# A nanobody against an actinomycete VOC domain-containing protein

Target, a VOC domain-containing protein from Actinomycetes (possibly a single domain of it): MSIATLRGVTLDCADPRALARFYQELTGMQLGYDSDEFVALTDGSGCDLGFQRVDGYRAPQWPGQDVPQQMHLDLRVADLDAAEKSALGCGAVRPDHQPGGDRWRVLLDPAGHPFCLVTG

Starting nanobody (VHH): EVQLVESGGGLVQAGGSLRLFCAASGFTVSDYQMSWLRQAPGKRREWVALINKEGRINYADSVKDRFTISRDNAKNTVSLQMNSLKPEDTAIYFCARFEFERKGRIAIFIEYWGQGTQVTVSS

Structure prediction before any mutation:
Amino acid sequence: MSIATLRGVTLDCADPRALARFYQELTGMQLGYDSDEFVALTDGSGCDLGFQRVDGYRAPQWPGQDVPQQMHLDLRVADLDAAEKSALGCGAVRPDHQPGGDRWRVLLDPAGHPFCLVTG
Amino acid sequence: EVQLVESGGGLVQAGGSLRLFCAASGFTVSDYQMSWLRQAPGKRREWVALINKEGRINYADSVKDRFTISRDNAKNTVSLQMNSLKPEDTAIYFCARFEFERKGRIAIFIEYWGQGTQVTVSS
């Protein structure tokens, strides 16, 4: 018996609506909550993706530890190259450092959070 | 005590219309985002429509141009007008209040749900 189920993950950002739009385009998740301070996306799985405004937001600097990432999302895709192309068209950035070789891809979202594209 | 009570569900023929109501007590509907969601048997719950506290309205693509969410502040209710109904709209429809609460850098998303009202669309 588990004590809990995962209810959601919240990403900090300067502009919740803009960041939510990026992930909505990538995932097809539906808008679950809308405000200037907070937006949530849902797909009915029970785990929401949230975006909260932080005044004075500072993006992580990846790779590196000056403003380190704390967590990242893994997004399952059918094809790494096609998904990367689409994500870049939506506003992602591809960093030069790619530790996953042919097996997975690191991109930065519009708020500077690293996230991974994975197959399987 | 927050309570949400849906009504207005029933059986309707395809192409028909139905209006759902959500009576709220313990809070003022205009102070929160109010939403309609639905769940068909064996399917995940899906978002249908929302009206946030600033009055901004959003619809799922599947119901856009057929459904209209509105709120009546005098009666403290939220309603969902459903036109051009299809068998695929058959589901239990839930009214929900959503809230974002922040204490500094700690934030939580709080939800309250009604019991739901059945809508069945026959061909």

The site lay mostly on target strands, around Leu31, Tyr33, Asp34, Phe38 and Gln52. The nanobody's CDR1, CDR2 and framework met the stretch from target Gln30 to Asp34, while CDR3 covered target Tyr33 and Phe38 and reached Arg7 and Arg53. Numbering is sequential along each chain, not by an antibody scheme.

All structures were computed, and each mutation's effect was judged from a predicted interface rather than measured. Each round modified the best design so far and was compared with it.

## 1. Arg105Phe + Ala107Ser

Arg105Phe + Ala107Ser, both in CDR3, ranked higher and were carried forward. Position 105 traded a salt bridge with target Asp12 for packing against target Val54 and a backbone hydrogen bond to target Gln52. Ser107 also hydrogen-bonded to that glutamine, which alanine had only grazed. Either mutation, or both, could account for the gain.

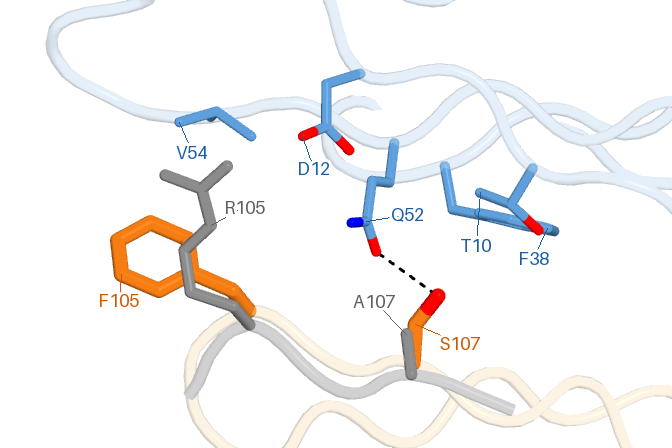
Arg105Phe + Ala107Ser, with old side chains in gray, new ones in orange, and target Asp12, Phe38, Gln52 and Val54 in blue. Only one of the repeated predictions is pictured each time, with dashes for its possible hydrogen bonds; only those that persist from model to model count as bonds in the text.

## 2. Asn52His

Asn52His in CDR2 was strongly disfavored by the calculation. Asparagine had hydrogen-bonded to both the backbone and side chain of target Asp34. The histidine variant could not be placed reliably, perhaps because a ring cannot reproduce that compact pairing.

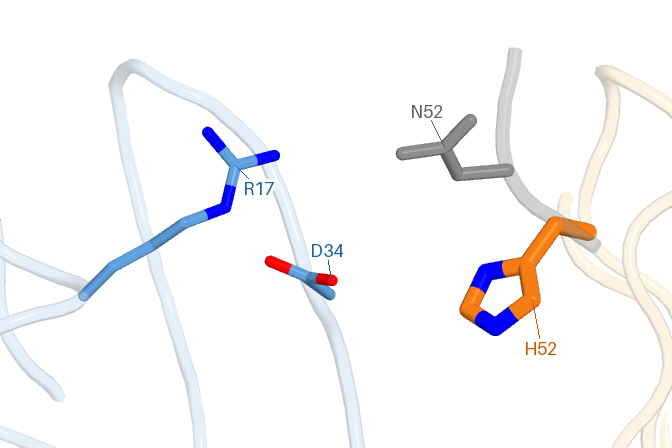
Asn52His beside target Arg17 and Asp34.

## 3. Gln33Tyr

With Gln33Tyr in CDR1, computed binding went down sharply. Glutamine had rested against target Tyr33 while hydrogen-bonding to the backbone of target Gly32 and Asp34. No dependable binding geometry emerged for tyrosine, suggesting that its hydroxyl was a poor substitute for the amide.

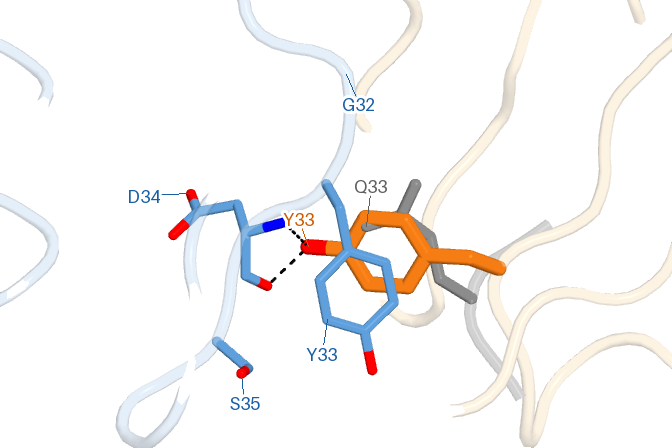
Gln33Tyr with target Gly32, Tyr33, Asp34 and Ser35.

## 4. Leu50Phe

Leu50Phe in CDR2 ranked about level, so leucine stayed. Phenylalanine preserved the packing against target Leu31 and also reached target Asp34. Nearby, binder Trp47 shifted from target Gln30 toward Gly32 and Thr42, so gains and losses may have cancelled.

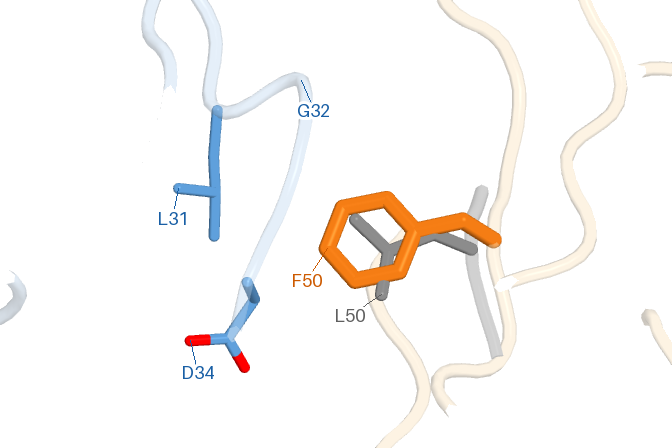
Leu50Phe near target Leu31, Gly32 and Asp34.

## 5. Gln33Phe

Gln33Phe ranked far lower. Like tyrosine, phenylalanine left the modelled complex uncertain. Its side chain cannot hydrogen-bond to the backbone of target Gly32 and Asp34, and the two results suggested that aromatic bulk could not replace those bonds.

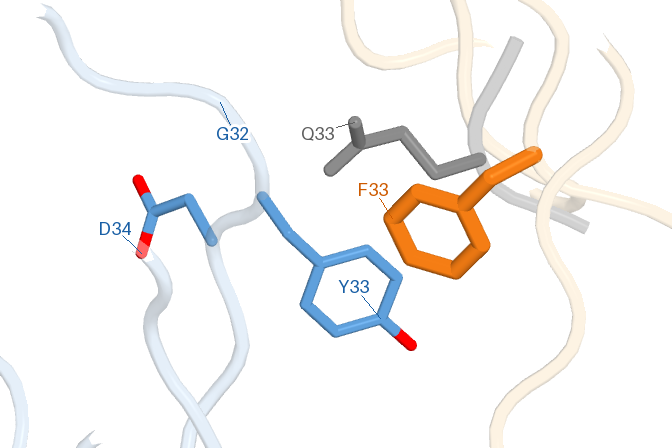
Gln33Phe alongside target Gly32, Tyr33 and Asp34.

## 6. Leu50Ser

Leu50Ser was expected to reduce affinity. The short, polar serine gave up the packing against target Leu31 and found no lasting partner. Binder Asn52 also lost its bond to the side chain of target Asp34, hinting that leucine helped seat the neighboring loop.

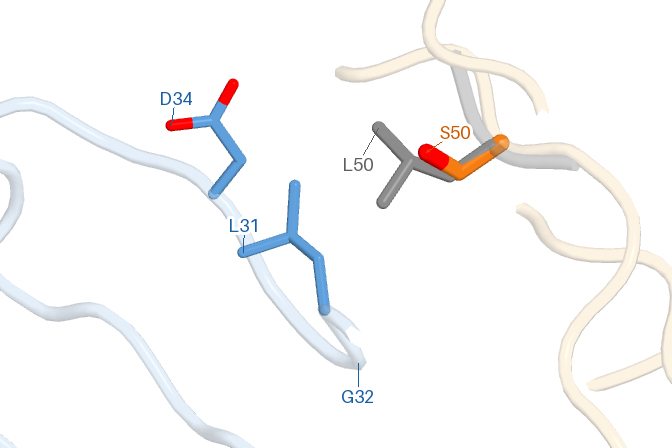
Leu50Ser with target Leu31, Gly32 and Asp34.

## 7. Arg102Lys

Arg102Lys in CDR3 left computed binding essentially unchanged and was not kept. Lysine retained the hydrogen bond to the backbone of target Arg53 and added a salt bridge with target Glu37. Such pairs often yield little, since both charges must shed water to meet.

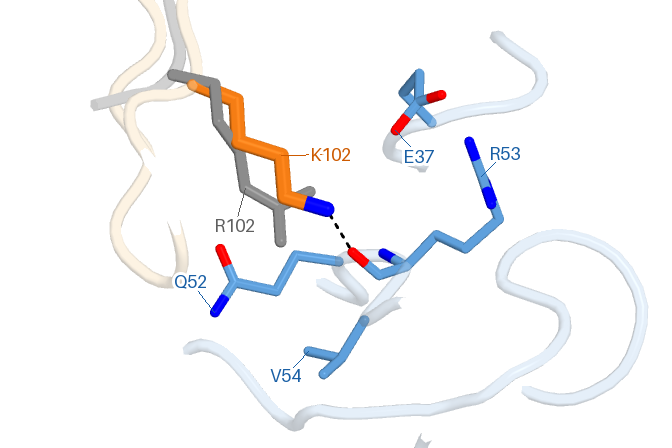
Arg102Lys near target Glu37, Gln52, Arg53 and Val54.

## 8. Phe98Arg

Phe98Arg in CDR3 was inferior by the score. Arginine still lay against target Tyr33 and added a hydrogen bond to the backbone of target Gly32. However, binder Phe109 lost contact with target Arg7, and binder Arg44 lost a salt bridge with target Asp43. A neutral ring probably suited this aromatic patch better than a charge.

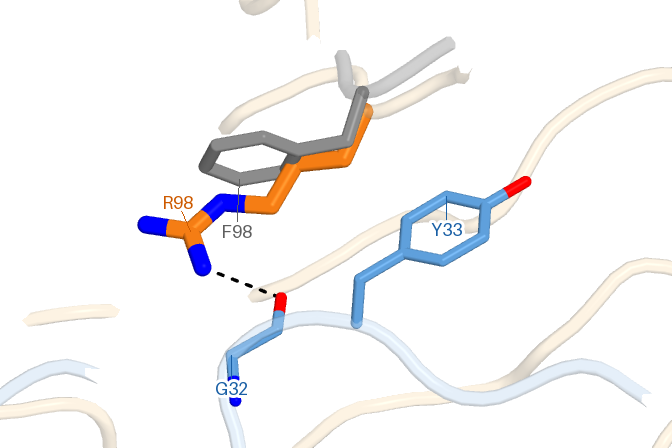
Phe98Arg beside target Gly32 and Tyr33.

## 9. Glu99Phe + Phe105Lys

Glu99Phe + Phe105Lys made no clear difference to the ranking, and neither was retained. Position 99 only brushed target Tyr33 with either side chain. Lys105 lost the packing on target Val54 and the backbone bond to target Gln52, so those contacts may have been dispensable, unless Phe99 compensated.

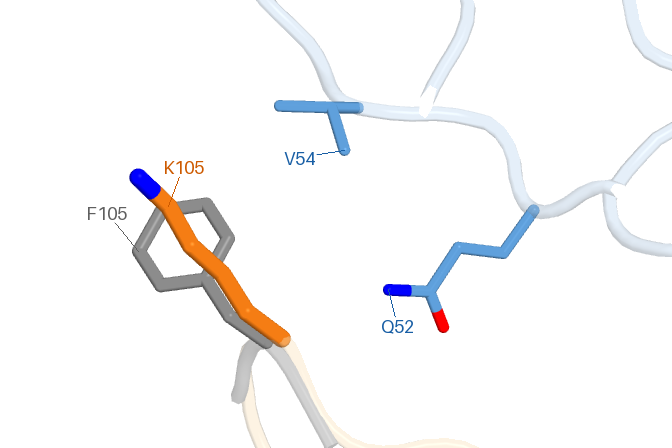
Phe105Lys with target Gln52 and Val54.

## 10. Leu50Gly

Computed binding fell steeply with Leu50Gly. Without a side chain, position 50 no longer reached target Leu31. The framework contacts also rearranged, with binder Trp47 leaving target Gln30 for Gly32, possibly in response to the vacated space.

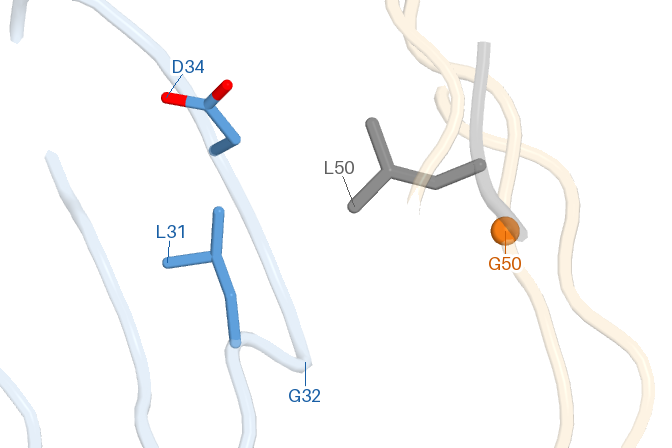
Leu50Gly near target Leu31, Gly32 and Asp34.

## 11. Leu50Val

The calculation heavily disfavored Leu50Val. No trustworthy pose was obtained, so contacts could not explain why valine fared worse than serine. Although hydrophobic, it is shorter than leucine and branches closer to the backbone, which may have made it a poor fit against target Leu31.

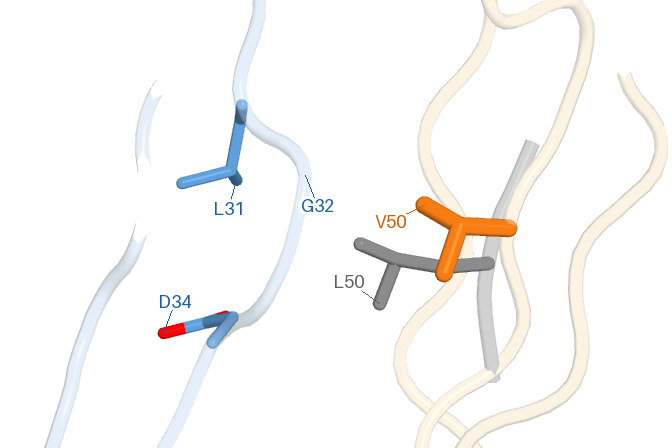
Leu50Val alongside target Leu31, Gly32 and Asp34.

## 12. Leu50Lys

Leu50Lys ranked lower. Lysine was long enough to touch target Leu31, but binder Trp47 lost its own contact there, and binder Asn52 lost its hydrogen bonds to target Asp34. Position 50 appeared to need both reach and nonpolar character, as leucine and phenylalanine provided.

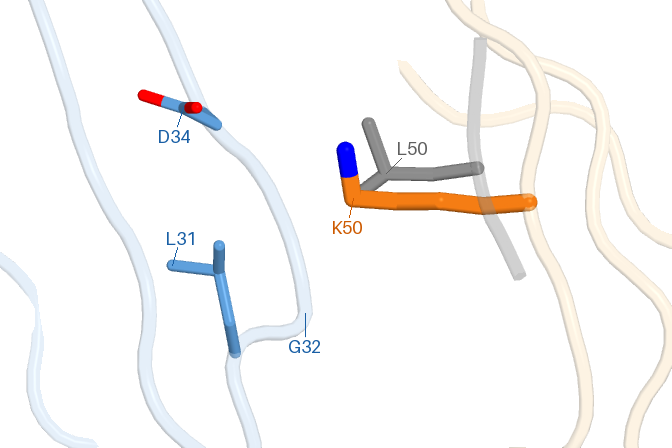
Leu50Lys beside target Leu31, Gly32 and Asp34.

## 13. Arg56Tyr

Arg56Tyr in CDR2 was predicted to reduce affinity. Arginine had formed a salt bridge with target Asp34 while lying against the like-charged target Arg17. Tyrosine removed that possible repulsion but scarcely reached the aspartate, suggesting that the salt bridge outweighed the cost of neighboring positive charges.

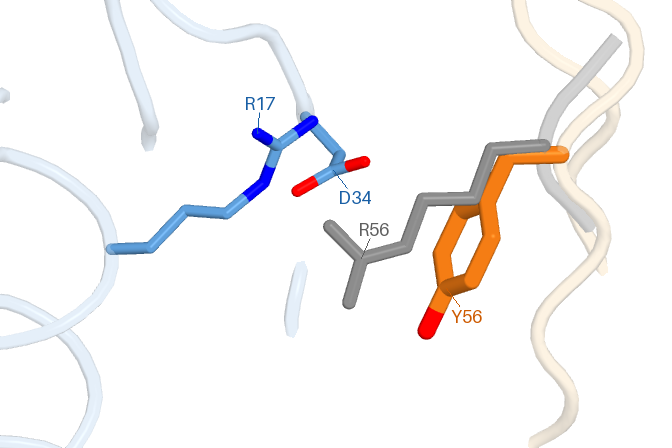
Arg56Tyr with target Arg17 and Asp34.

## 14. Asn52Tyr

Asn52Tyr was far inferior by the score. Tyrosine packed against target Asp34 and hydrogen-bonded to its side chain, but the bond to its backbone disappeared. Binder Arg44, Trp47 and Arg56 each lost packing as well. As with histidine, a ring was probably too bulky for this close approach.

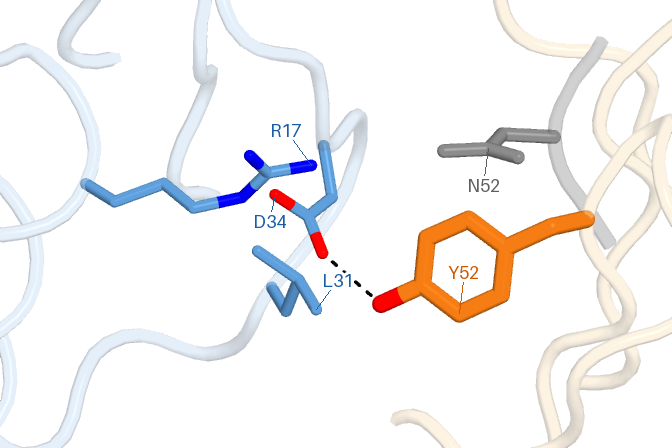
Asn52Tyr near target Arg17, Leu31 and Asp34.

## 15. Phe100Val

Phe100Val in CDR3 was favored by the calculation and joined the best design so far. Valine maintained the packing against target Tyr33 and Phe38. Binder Ser107 gained contact with target Phe38 and a backbone hydrogen bond to target Gln52, so the smaller residue may have let the loop settle closer. Those same gains appeared in some lower-ranked variants, however, and could not be the whole explanation.

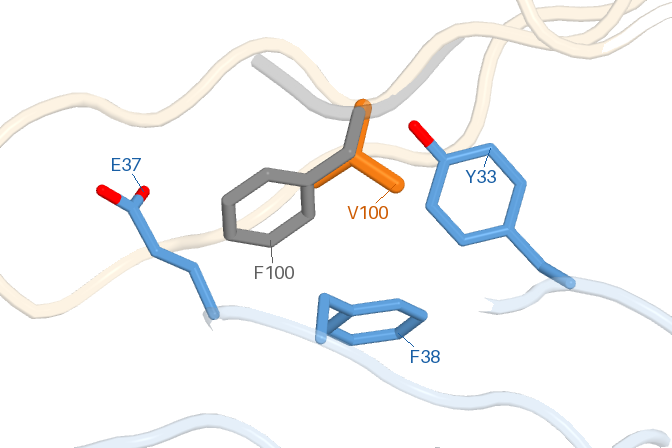
Phe100Val with target Tyr33, Glu37 and Phe38.

## 16. Phe109Leu

Computed binding went up with Phe109Leu in CDR3, which was carried forward. Leucine stayed against target Tyr33, while packing on target Arg7 gave way to a backbone hydrogen bond with it. Binder Ser107 also gained packing against target Gln52. Reduced bulk plausibly brought the main chain nearer the target while preserving hydrophobic contact.

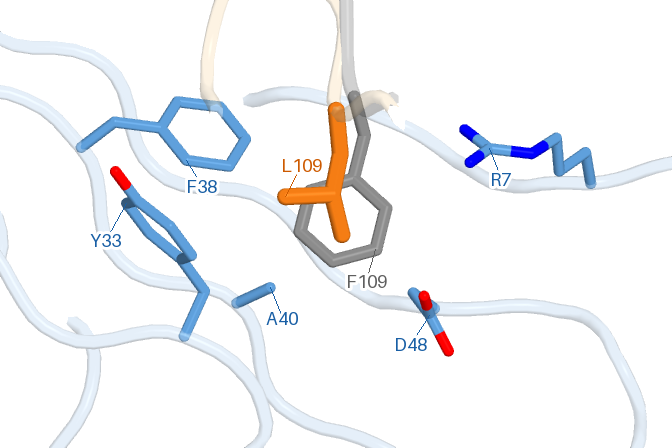
Phe109Leu among target Arg7, Tyr33, Phe38, Ala40 and Asp48.

## 17. Ser107Leu

Ser107Leu ranked lower, so serine stayed. Leucine kept the packing on target Phe38 and Gln52 and the backbone bond to the latter, but lost serine's side-chain hydrogen bond to it. New contacts with target Glu37, from the leucine and binder Arg102, did not compensate. Serine's hydroxyl, its small size or both seemed to matter.

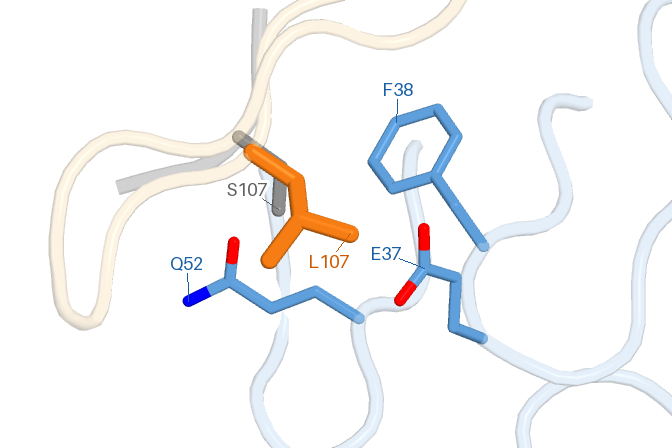
Ser107Leu beside target Glu37, Phe38 and Gln52.

## The highest-ranked design

The best design overall came from round 16 and carried Phe100Val + Arg105Phe + Ala107Ser + Phe109Leu. It ranked far above the start, and its interface was predicted with confidence.

Final sequence: EVQLVESGGGLVQAGGSLRLFCAASGFTVSDYQMSWLRQAPGKRREWVALINKEGRINYADSVKDRFTISRDNAKNTVSLQMNSLKPEDTAIYFCARFEVERKGFISILIEYWGQGTQVTVSS

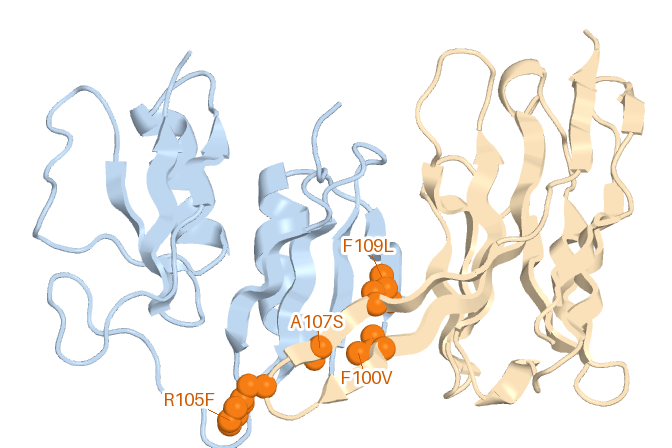
The whole final complex, with the target in pale blue, the binder in pale orange and side chains that differ from the start as orange spheres.

## What this target wants from a binder

Around target Gly32 and Asp34, the predictions favored amides that bond to the backbone, namely binder Gln33 and Asn52, supported by the salt bridge from Arg56. Against target Leu31, they favored a large nonpolar residue at binder position 50, either leucine or phenylalanine.

In CDR3, the preferred cover for the target's Tyr33 and Phe38 patch was Phe98 with the smaller aliphatic Val100 and Leu109, while the small, polar Ser107 bonded to target Gln52. Positions 102 and 105 looked more tolerant, although 105 was never changed alone. Binder Arg44, Trp47, Asn58 and Glu111 also made contacts, but their preferences went untested.

The predictions argued against rings at binder positions 33 and 52, short or charged residues at 50, tyrosine at 56, arginine at 98 and leucine at 107. Overall, they favored well-fitted hydrophobic side chains that left the hydrogen bonds to the target's strands intact.